Antibody recognition of the PIK helical domain of yeast PIK1

A tyrosine on one helix of the target, met by both aromatic rings and hydrogen bonds from the antibody, was the most distinctive residue of the site. The target was the PIK helical domain of the Saccharomyces cerevisiae phosphatidylinositol 4-kinase PIK1, and the binder was an antibody Fv. All structures and changes in binding described here were predicted by computation, and none was measured.

Target sequence: MHKASSSKKSFDDTIELKKNEQLLKLINSSEFTLHNCVELLCKHSENIGIHYYLCQKLATFPHSELQFYIPQLVQVLVTMETESMALEDLLLRLRAENPHFALLTFWQLQALLTDLSTDPASYGFQVARRVLN

Starting Fv: VH: QVQLVQSGAEVKKPGASVKVSCKAFGYTYRGPDIHWVRQAPGQGLEWVGWINPYFDFKNYAQKFQGRVTMTRDTSISTAYMELSRLRSDDTAVYYCAREYFFDFALPIWGQGTMVTVSS VL: DIQMTQSPSSVSASVGDRVTIACRASESFSNQLNWYQQRPGKAPQLLIYAASKLQSGVPSRFSGSGSGTDFTLTINSLQPEDFATYYCQQINLLPGTFGGGTKLEIK

Predicted starting complex, target first:
């Protein structure tokens, strides 16, 4: 079991490491856009390392661009399960820095809590409740 | 509160290797990047590379590719930089520094490790 | 790679003077430009990050400005402890890069 699984796992792990290296290079390039950042966040929220660096990069975009993505970022926070605290920390920082982001975040979280109220044990309900408070 | 404490000064001959350690104390946020920066006597600051001690992601300046290896030991909160095939122009103080996550800045620096390469 | 060019390379000034140090990037990047002070024999210390944000504990006589490719550090009313070397830096785009430094000396 482990020997055959180990050989296939090692090959698959090598492909994943190369993909992550390519993603990290993309994230750290001058051509990387806010739209790219949000798109990748939706695709790679299970990889806590990539999630961490995507959230780091999000913070570099001006508020005039970020404002149009706040509802989607809150949606990602609530719906895309992750062990990384980076997106939650970013949204809390943006909320503190800009009252408009605080309002957008509050309204989106309230709507999501209402939608998820039938399953309060769910990941999304627990995250939304934690951030709202 | 966060401190970075580096290993002591080293004297090496050309062709040898050196491994500098950087131990972190007082952490509160997981996974901050550690950057390595050097400064030759009387010269400016030169970026060597970075490592994320938690995720083991790393990147090196092209000048050092093939000669530098950055590693970590998360059980003791320590990052390492090893530079091989040393030359006299590698004589410098080597610093580790911790990144501000959202602001891409280096607020916390180690005390520096003098590495002297001489015949 | 982004090259950071600082000017002047050195400046002589007196206590109480205003000093301006320039940093120019070879291409535009985000406004994640940092300034560090380094006293002889010491590690660098962060003064300014994100072009204009003052690091905690840094006196208000220090200020940063600029965007795009042109950035400036200004020190108002120099104090004796301000005579040091100053570096601009970015680590937003890899590889990270520093300016060549500006040595501020007492006249």
């Amino acid at each position: 079991m482990h020997k055959a699984s180990s050989s296939k796992k090692s090959f698959d792990d090598t492909i994943e490491l190369k993909k992550n290296e390519q993603l990290l290079k993309l994230i750290n390039s001058s051509e990387f856009t806010l739209h790219n950042c949000v798109e990748l966040l939706c695709k790679h929220s299970e990889n806590i390392g990539i999630h961490y660096y995507l959230c780091q990069k999000l913070a570099t975009f001006p508020h005039s661009e970020l404002q149009f993505y706040i509802p989607q970022l809150v949606q990602v926070l609530v719906t895309m399960e992750t062990e990384s605290m980076a997106l939650e920390d970013l949204l809390l920082r943006l909320r503190a820095e800009n009252p408009h982001f605080a309002l957008l975040t509050f309204w989106q979280l309230q709507a999501l809590l209402t939608d998820l109220s039938t399953d309060p044990a769910s990941y999304g309900f627990q995250v939304a409740r934690r951030v709202l408070n | 509160q966060v401190q970075l404490v580096q290993s002591g000064a080293e004297v090496k001959k050309p062709g040898a290797s050196v491994k500098v350690s950087c131990k972190a104390f007082g952490y509160t946020y997981r996974g901050p990047d550690i950057h390595w920066v050097r400064q030759a006597p009387g010269q400016g600051l030169e970026w060597v590379g970075w490592i994320n001690p938690y995720f083991d992601f790393k990147n090196y300046a092209q000048k050092f590719q093939g000669r530098v290896t950055m590693t970590r030991d998360t059980s003791i909160s320590t990052a390492y930089m090893e530079l091989s095939r040393l030359r006299s122009d590698d004589t410098a103080v080597y610093y580790c520094a911790r990144e501000y996550f959202f602001d891409f800045a280096l607020p916390i620096w180690g005390q520096g490790t003098m590495v002297t390469v001489s015949s | 790679d982004i090259q950071m060019t600082q000017s002047p390379s050195s400046v002589s000034a007196s206590v109480g003077d205003r000093v301006t140090i320039a940093c120019r990037a070879s291409e535009s990047f985000s406004n994640q430009l940092n300034w560090y002070q380094q006293r002889p024999g010491k590690a660098p210390q962060l003064l300014i990050y994100a072009a204009s944000k003052l690091q905690s504990g840094v006196p208000s006589r220090f200020s940063g400005s600029g965007s795009g490719t042109d950035f400036t550090l200004t020190i108002n009313s120099l104090q004796p402890e301000d005579f040091a070397t100053y570096y601009c830096q970015q680590i937003n785009l890899l590889p990270g890069t520093f300016g060549g430094g500006t040595k501020l000396e007492i006249k």

Binder residues are marked HC (heavy chain) or LC (light chain), and unmarked residues belong to the target. Numbering is sequential along each chain and follows no antibody scheme.

In the starting design, that tyrosine, Y53, hydrogen-bonded to HC D33 and HC N52 and lay against HC W50 and HC F57. CDR-H3 reached across Q56 to R93, while CDR-L3 met N28 and K57. Each candidate was made from and compared with the reference, the best design up to that point.

1. HC F55Y + HC F102R gave a large predicted loss against the starting design. HC F55 had rested on I48, G49 and Y52, and HC F102 on Q56, A59, D89, L90 and R93. The candidate could not be placed reliably, so its contacts were uncertain. Added polarity may have suited either packing site poorly.

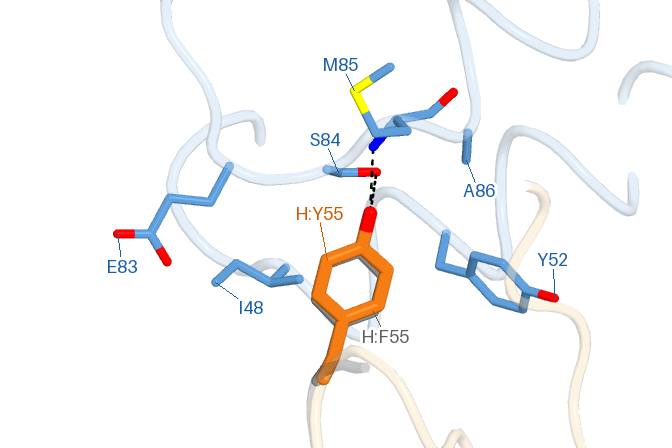
HC F55Y near I48, Y52, E83, S84, M85 and A86, with the old binder laid onto the new pose, the old side chain gray, the new one orange and target residues blue. The close-ups each come from a single predicted structure, whose polar contacts are dashed; the discussion ignores those that don't recur across predictions.

2. HC G31I + HC D56G + HC F102Y + LC P95T produced a predicted gain and became the reference. In CDR-H1, HC I31 only grazed Y52, to which the glycine backbone had hydrogen-bonded. HC G56 brushed L17, and neighbouring HC F57 now packed there too, perhaps because glycine let CDR-H2 adjust. HC Y102 retained steady packing only with R93 in this comparison, and LC T95, like the proline, made no lasting contact. These contacts did not clearly explain the gain or single out a mutation.

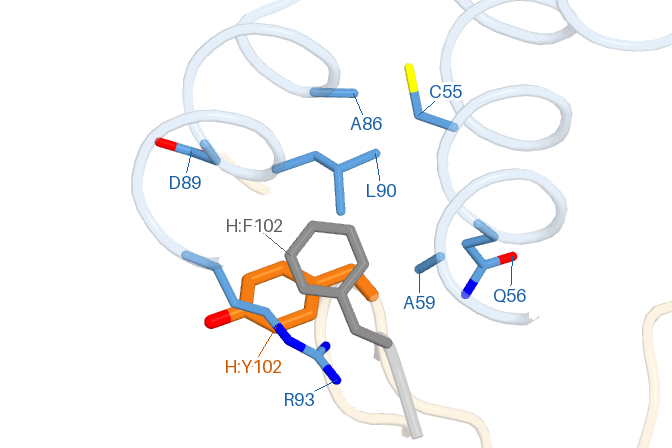
HC F102Y among C55, Q56, A59, A86, D89, L90 and R93.

3. HC F55K + HC D103S led to a large predicted loss. The mutations removed the CDR-H2 ring that covered I48, G49 and Y52, along with the CDR-H3 carboxylate that formed a salt bridge with R93. No dependable pose emerged. Lysine was probably a poor substitute on a largely nonpolar patch, although the missing charge pair could also have been responsible.

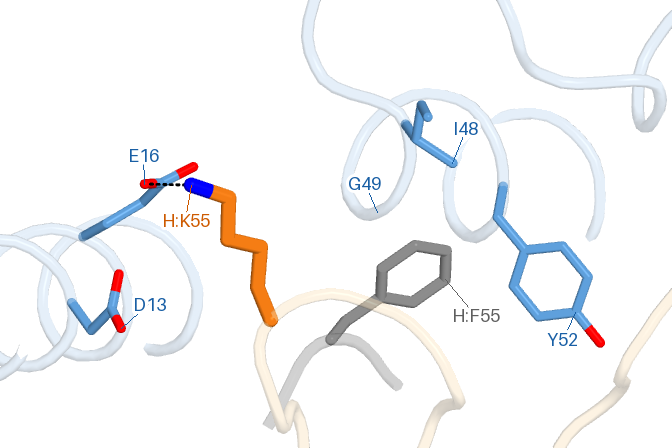
HC F55K with D13, E16, I48, G49 and Y52.

4. For HC E99L + HC Y102A + HC D103N + LC Q32Y, the predicted loss was also large. In the reference, HC E99 hydrogen-bonded to Q56, HC Y102 and HC D103 engaged R93, and LC Q32 skimmed T60. The new arrangement was uncertain, but losing a polar group, a ring and a salt bridge together plausibly left CDR-H3 with too little hold.

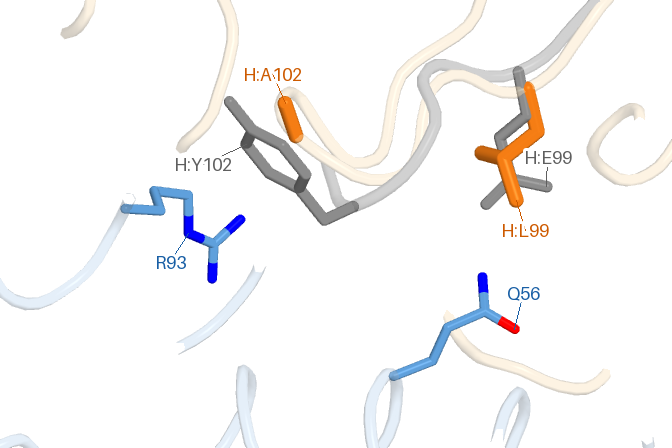
HC Y102A + HC E99L beside Q56 and R93, with the old binder superposed on the new pose.

5. HC F104L + HC P107D + LC S30N left predicted binding about unchanged, and the reference was kept. The smaller HC L104 in CDR-H3 still packed on Q56 but no longer on T60. In CDR-L1, LC N30 packed against K57 and T60 and hydrogen-bonded to T60, where serine had made no steady contact. HC position 107 stayed off the target. The new contacts may have offset those lost.

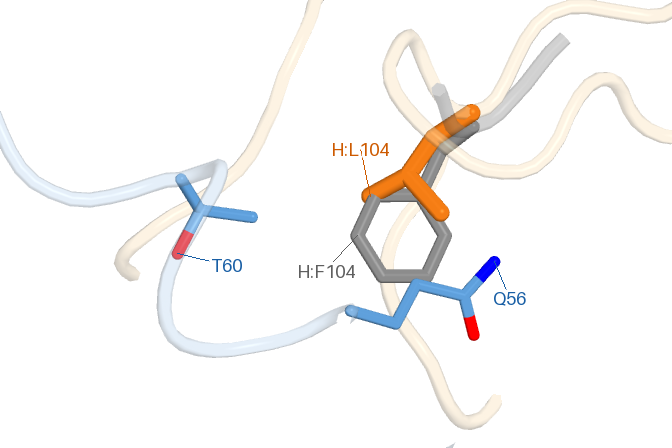
HC F104L next to Q56 and T60.

6. HC F55Y + HC E99T + HC Y102Q + LC N92L brought a large predicted loss. The replaced residues had contacted, respectively, the patch around G49, then Q56, R93 and N28. With changes spread across the interface and no trustworthy model of the new complex, the loss could not be traced to any one of them.

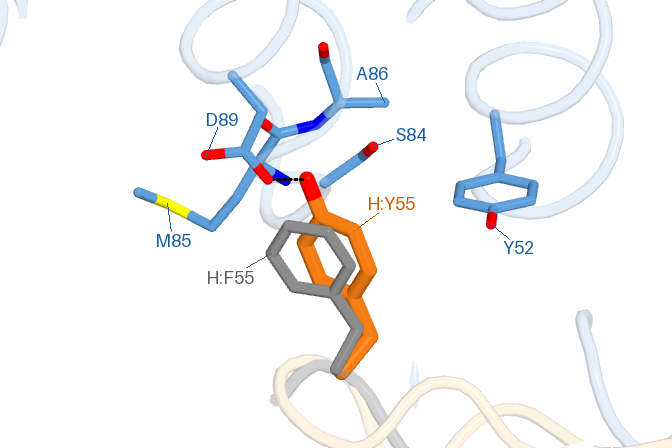
HC F55Y near Y52, S84, M85, A86 and D89, with the old binder overlaid on the new pose.

7. With HC F55N + HC F57I, a large predicted loss followed. HC F57 had packed on L17, N20, L24, I50 and Y53, beside the patch covered by HC F55. The candidate's position on the target was unresolved. Because only these two residues changed, the result suggested that at least one of the broad CDR-H2 rings was needed against the helices.

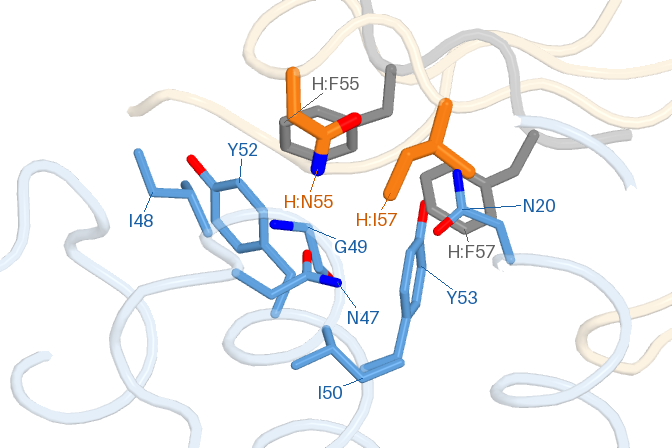
HC F57I + HC F55N with N20, N47, I48, G49, I50, Y52 and Y53.

8. HC Y100S + LC K53T yielded a predicted gain, and both mutations were carried forward. LC K53 in CDR-L2 had held a positive charge near R93, and HC Y100 had only lightly touched Y52 and Q56. Neither replacement contacted the target steadily. Elsewhere, HC Y29 gained packing on M85, and HC F101 exchanged D89 for Q56. Relief of charge repulsion was a plausible cause, though it was not tested apart from the CDR-H3 change.

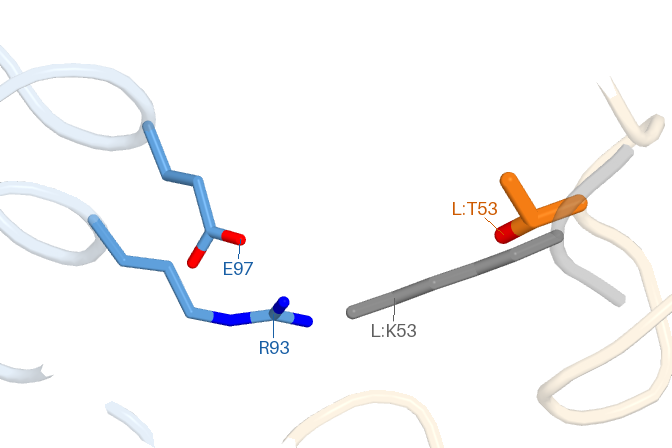
LC K53T in relation to R93 and E97.

9. HC Y102F + HC F104L resulted in a predicted loss. In the current reference, HC Y102 lay among C55, Q56, A59, D89, L90 and R93 and hydrogen-bonded to the backbone of A86. Phenylalanine kept most of this packing but lost R93 and, lacking the hydroxyl, the hydrogen bond. HC L104 again gave up T60, this time without LC N30 to cover it. Either mutation could have contributed.

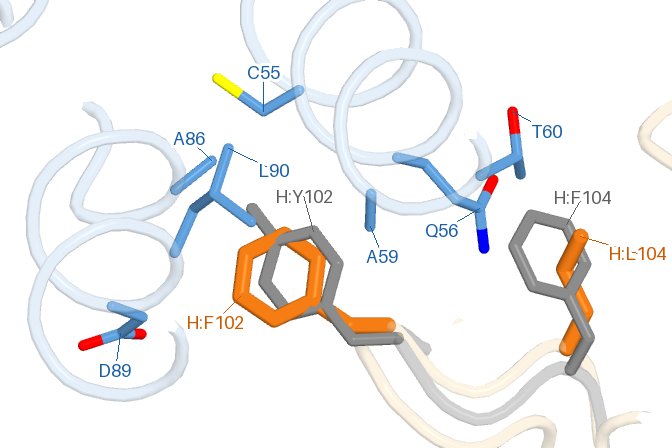
HC Y102F + HC F104L among C55, Q56, A59, T60, A86, D89 and L90.

10. HC Y29R + HC K58Y + LC L93T + LC L94Y incurred a large predicted loss. HC R29 lost the tyrosine's packing on M85, whereas HC Y58 gained T14 and L17. In CDR-L3, LC T93 traded packing on N28 and K57 for packing on Q56 and a further hydrogen bond to N28. LC Y94 met L24, K25 and N28, as the leucine had. The contacts did not account for so large a loss, a reminder that new contacts need not improve a design.

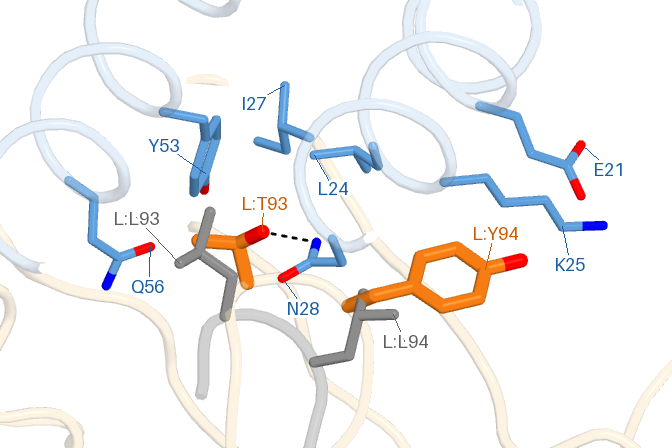
LC L93T + LC L94Y with E21, L24, K25, I27, N28, Y53 and Q56.

11. The outcome of HC Y29S + HC P32Y + HC Y102R + HC D103A was a large predicted loss. The original CDR-H1 residues had packed on M85 and grazed Y52, and both CDR-H3 residues had engaged R93. No reliable pose was found. Adding arginine while removing the neighbouring aspartate may have turned attraction to R93 into repulsion, though the CDR-H1 changes could not be excluded.

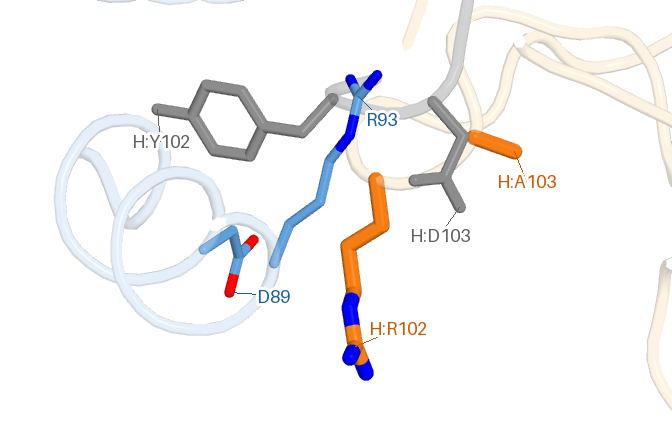
HC Y102R + HC D103A near D89 and R93, with the old binder superposed on the new pose.

12. HC F55Y + HC Y102R likewise gave a large predicted loss. It installed the same residues as candidate 1 on an improved background, and the placement was again uncertain. Arginine probably could not reproduce the ring's fit against A59 and L90, even with acidic D89 nearby, and the added hydroxyl of HC Y55 may have suited the G49 patch poorly.

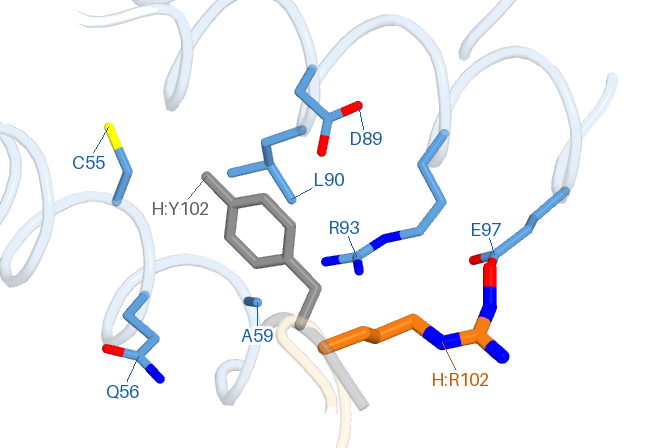
HC Y102R among C55, Q56, A59, D89, L90, R93 and E97.

13. HC E99R + HC P107D + LC F29I gave a predicted gain and became the reference. Despite the charge reversal, HC R99 hydrogen-bonded to Q56 as the glutamate had, consistent with a glutamine amide being both donor and acceptor. The other two positions made no steady target contact before or after. Some contacts disappeared, including the backbone hydrogen bond from HC F101 to Q56, so the interface contacts left the gain unexplained.

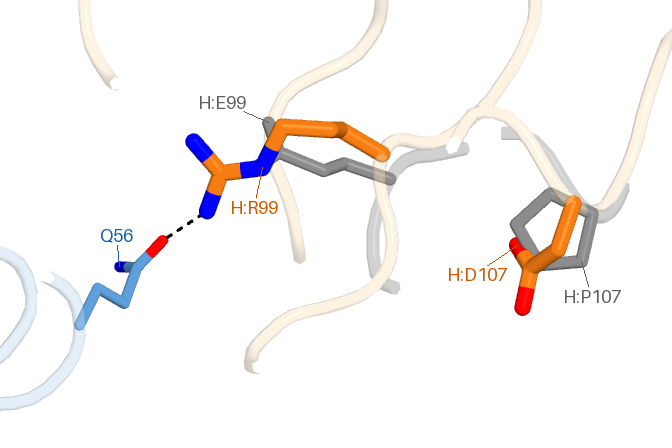
HC E99R + HC P107D shown with Q56.

14. From HC Y102V + LC L93N + LC L94N came a large predicted loss. HC V102 reached only A59 and R93 and made no bond to A86. LC N93 hydrogen-bonded to Q56 but let go of N28, while LC N94 lost L24 and K25 and scarcely reached N28. Reduced packing by CDR-H3, CDR-L3 or both was the likely cause.

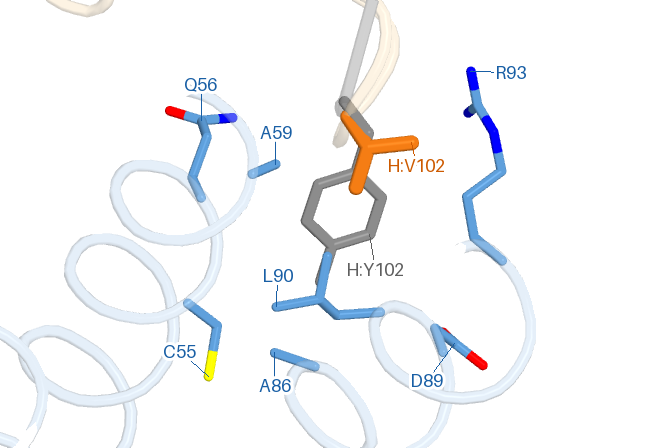
HC Y102V among C55, Q56, A59, A86, D89, L90 and R93.

The best design overall was candidate 13, a large predicted gain over the start. It carried HC G31I + HC D56G + HC E99R + HC Y100S + HC F102Y + HC P107D + LC F29I + LC K53T + LC P95T.

Final Fv: VH: QVQLVQSGAEVKKPGASVKVSCKAFGYTYRIPDIHWVRQAPGQGLEWVGWINPYFGFKNYAQKFQGRVTMTRDTSISTAYMELSRLRSDDTAVYYCARRSFYDFALDIWGQGTMVTVSS VL: DIQMTQSPSSVSASVGDRVTIACRASESISNQLNWYQQRPGKAPQLLIYAASTLQSGVPSRFSGSGSGTDFTLTINSLQPEDFATYYCQQINLLTGTFGGGTKLEIK

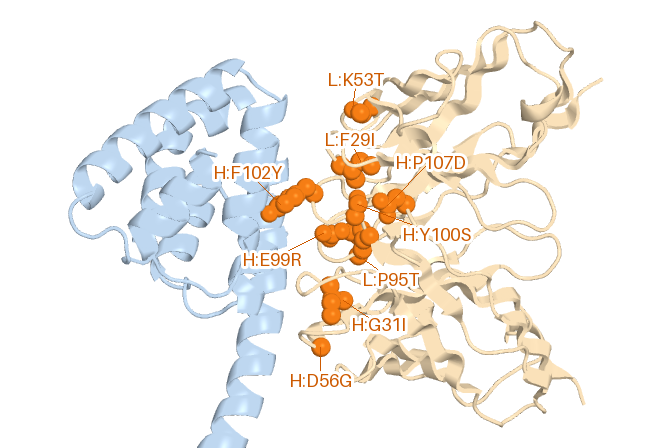
The whole final complex, with the target pale blue, the binder pale orange and the side chains that differ from the start as orange spheres.

Because mutations always came in groups, preferences at single positions remained inferences. The predictions favored phenylalanines at HC 55 and HC 57, over G49, Y52 and Y53, and an aromatic ring at HC 102, preferably a tyrosine able to reach the A86 backbone. Around Q56, they favored a long hydrogen-bonding side chain at HC 99, arginine in the best design, with HC F104 extending to T60. R93 was best met by acidic HC D103 and a neutral residue at LC 53, and the surface around N28 by leucines at LC 93 and LC 94. HC D33, HC W50 and HC N52 surrounded Y53, HC F101 packed on Y52, and HC R30 formed a salt bridge with D89, but none of these was varied. The changes to avoid, by these predictions, were added polarity at HC 55, nonaromatic residues at HC 102, loss of the HC 103 carboxylate, positive charge near R93 and polar replacements for the CDR-L3 leucines.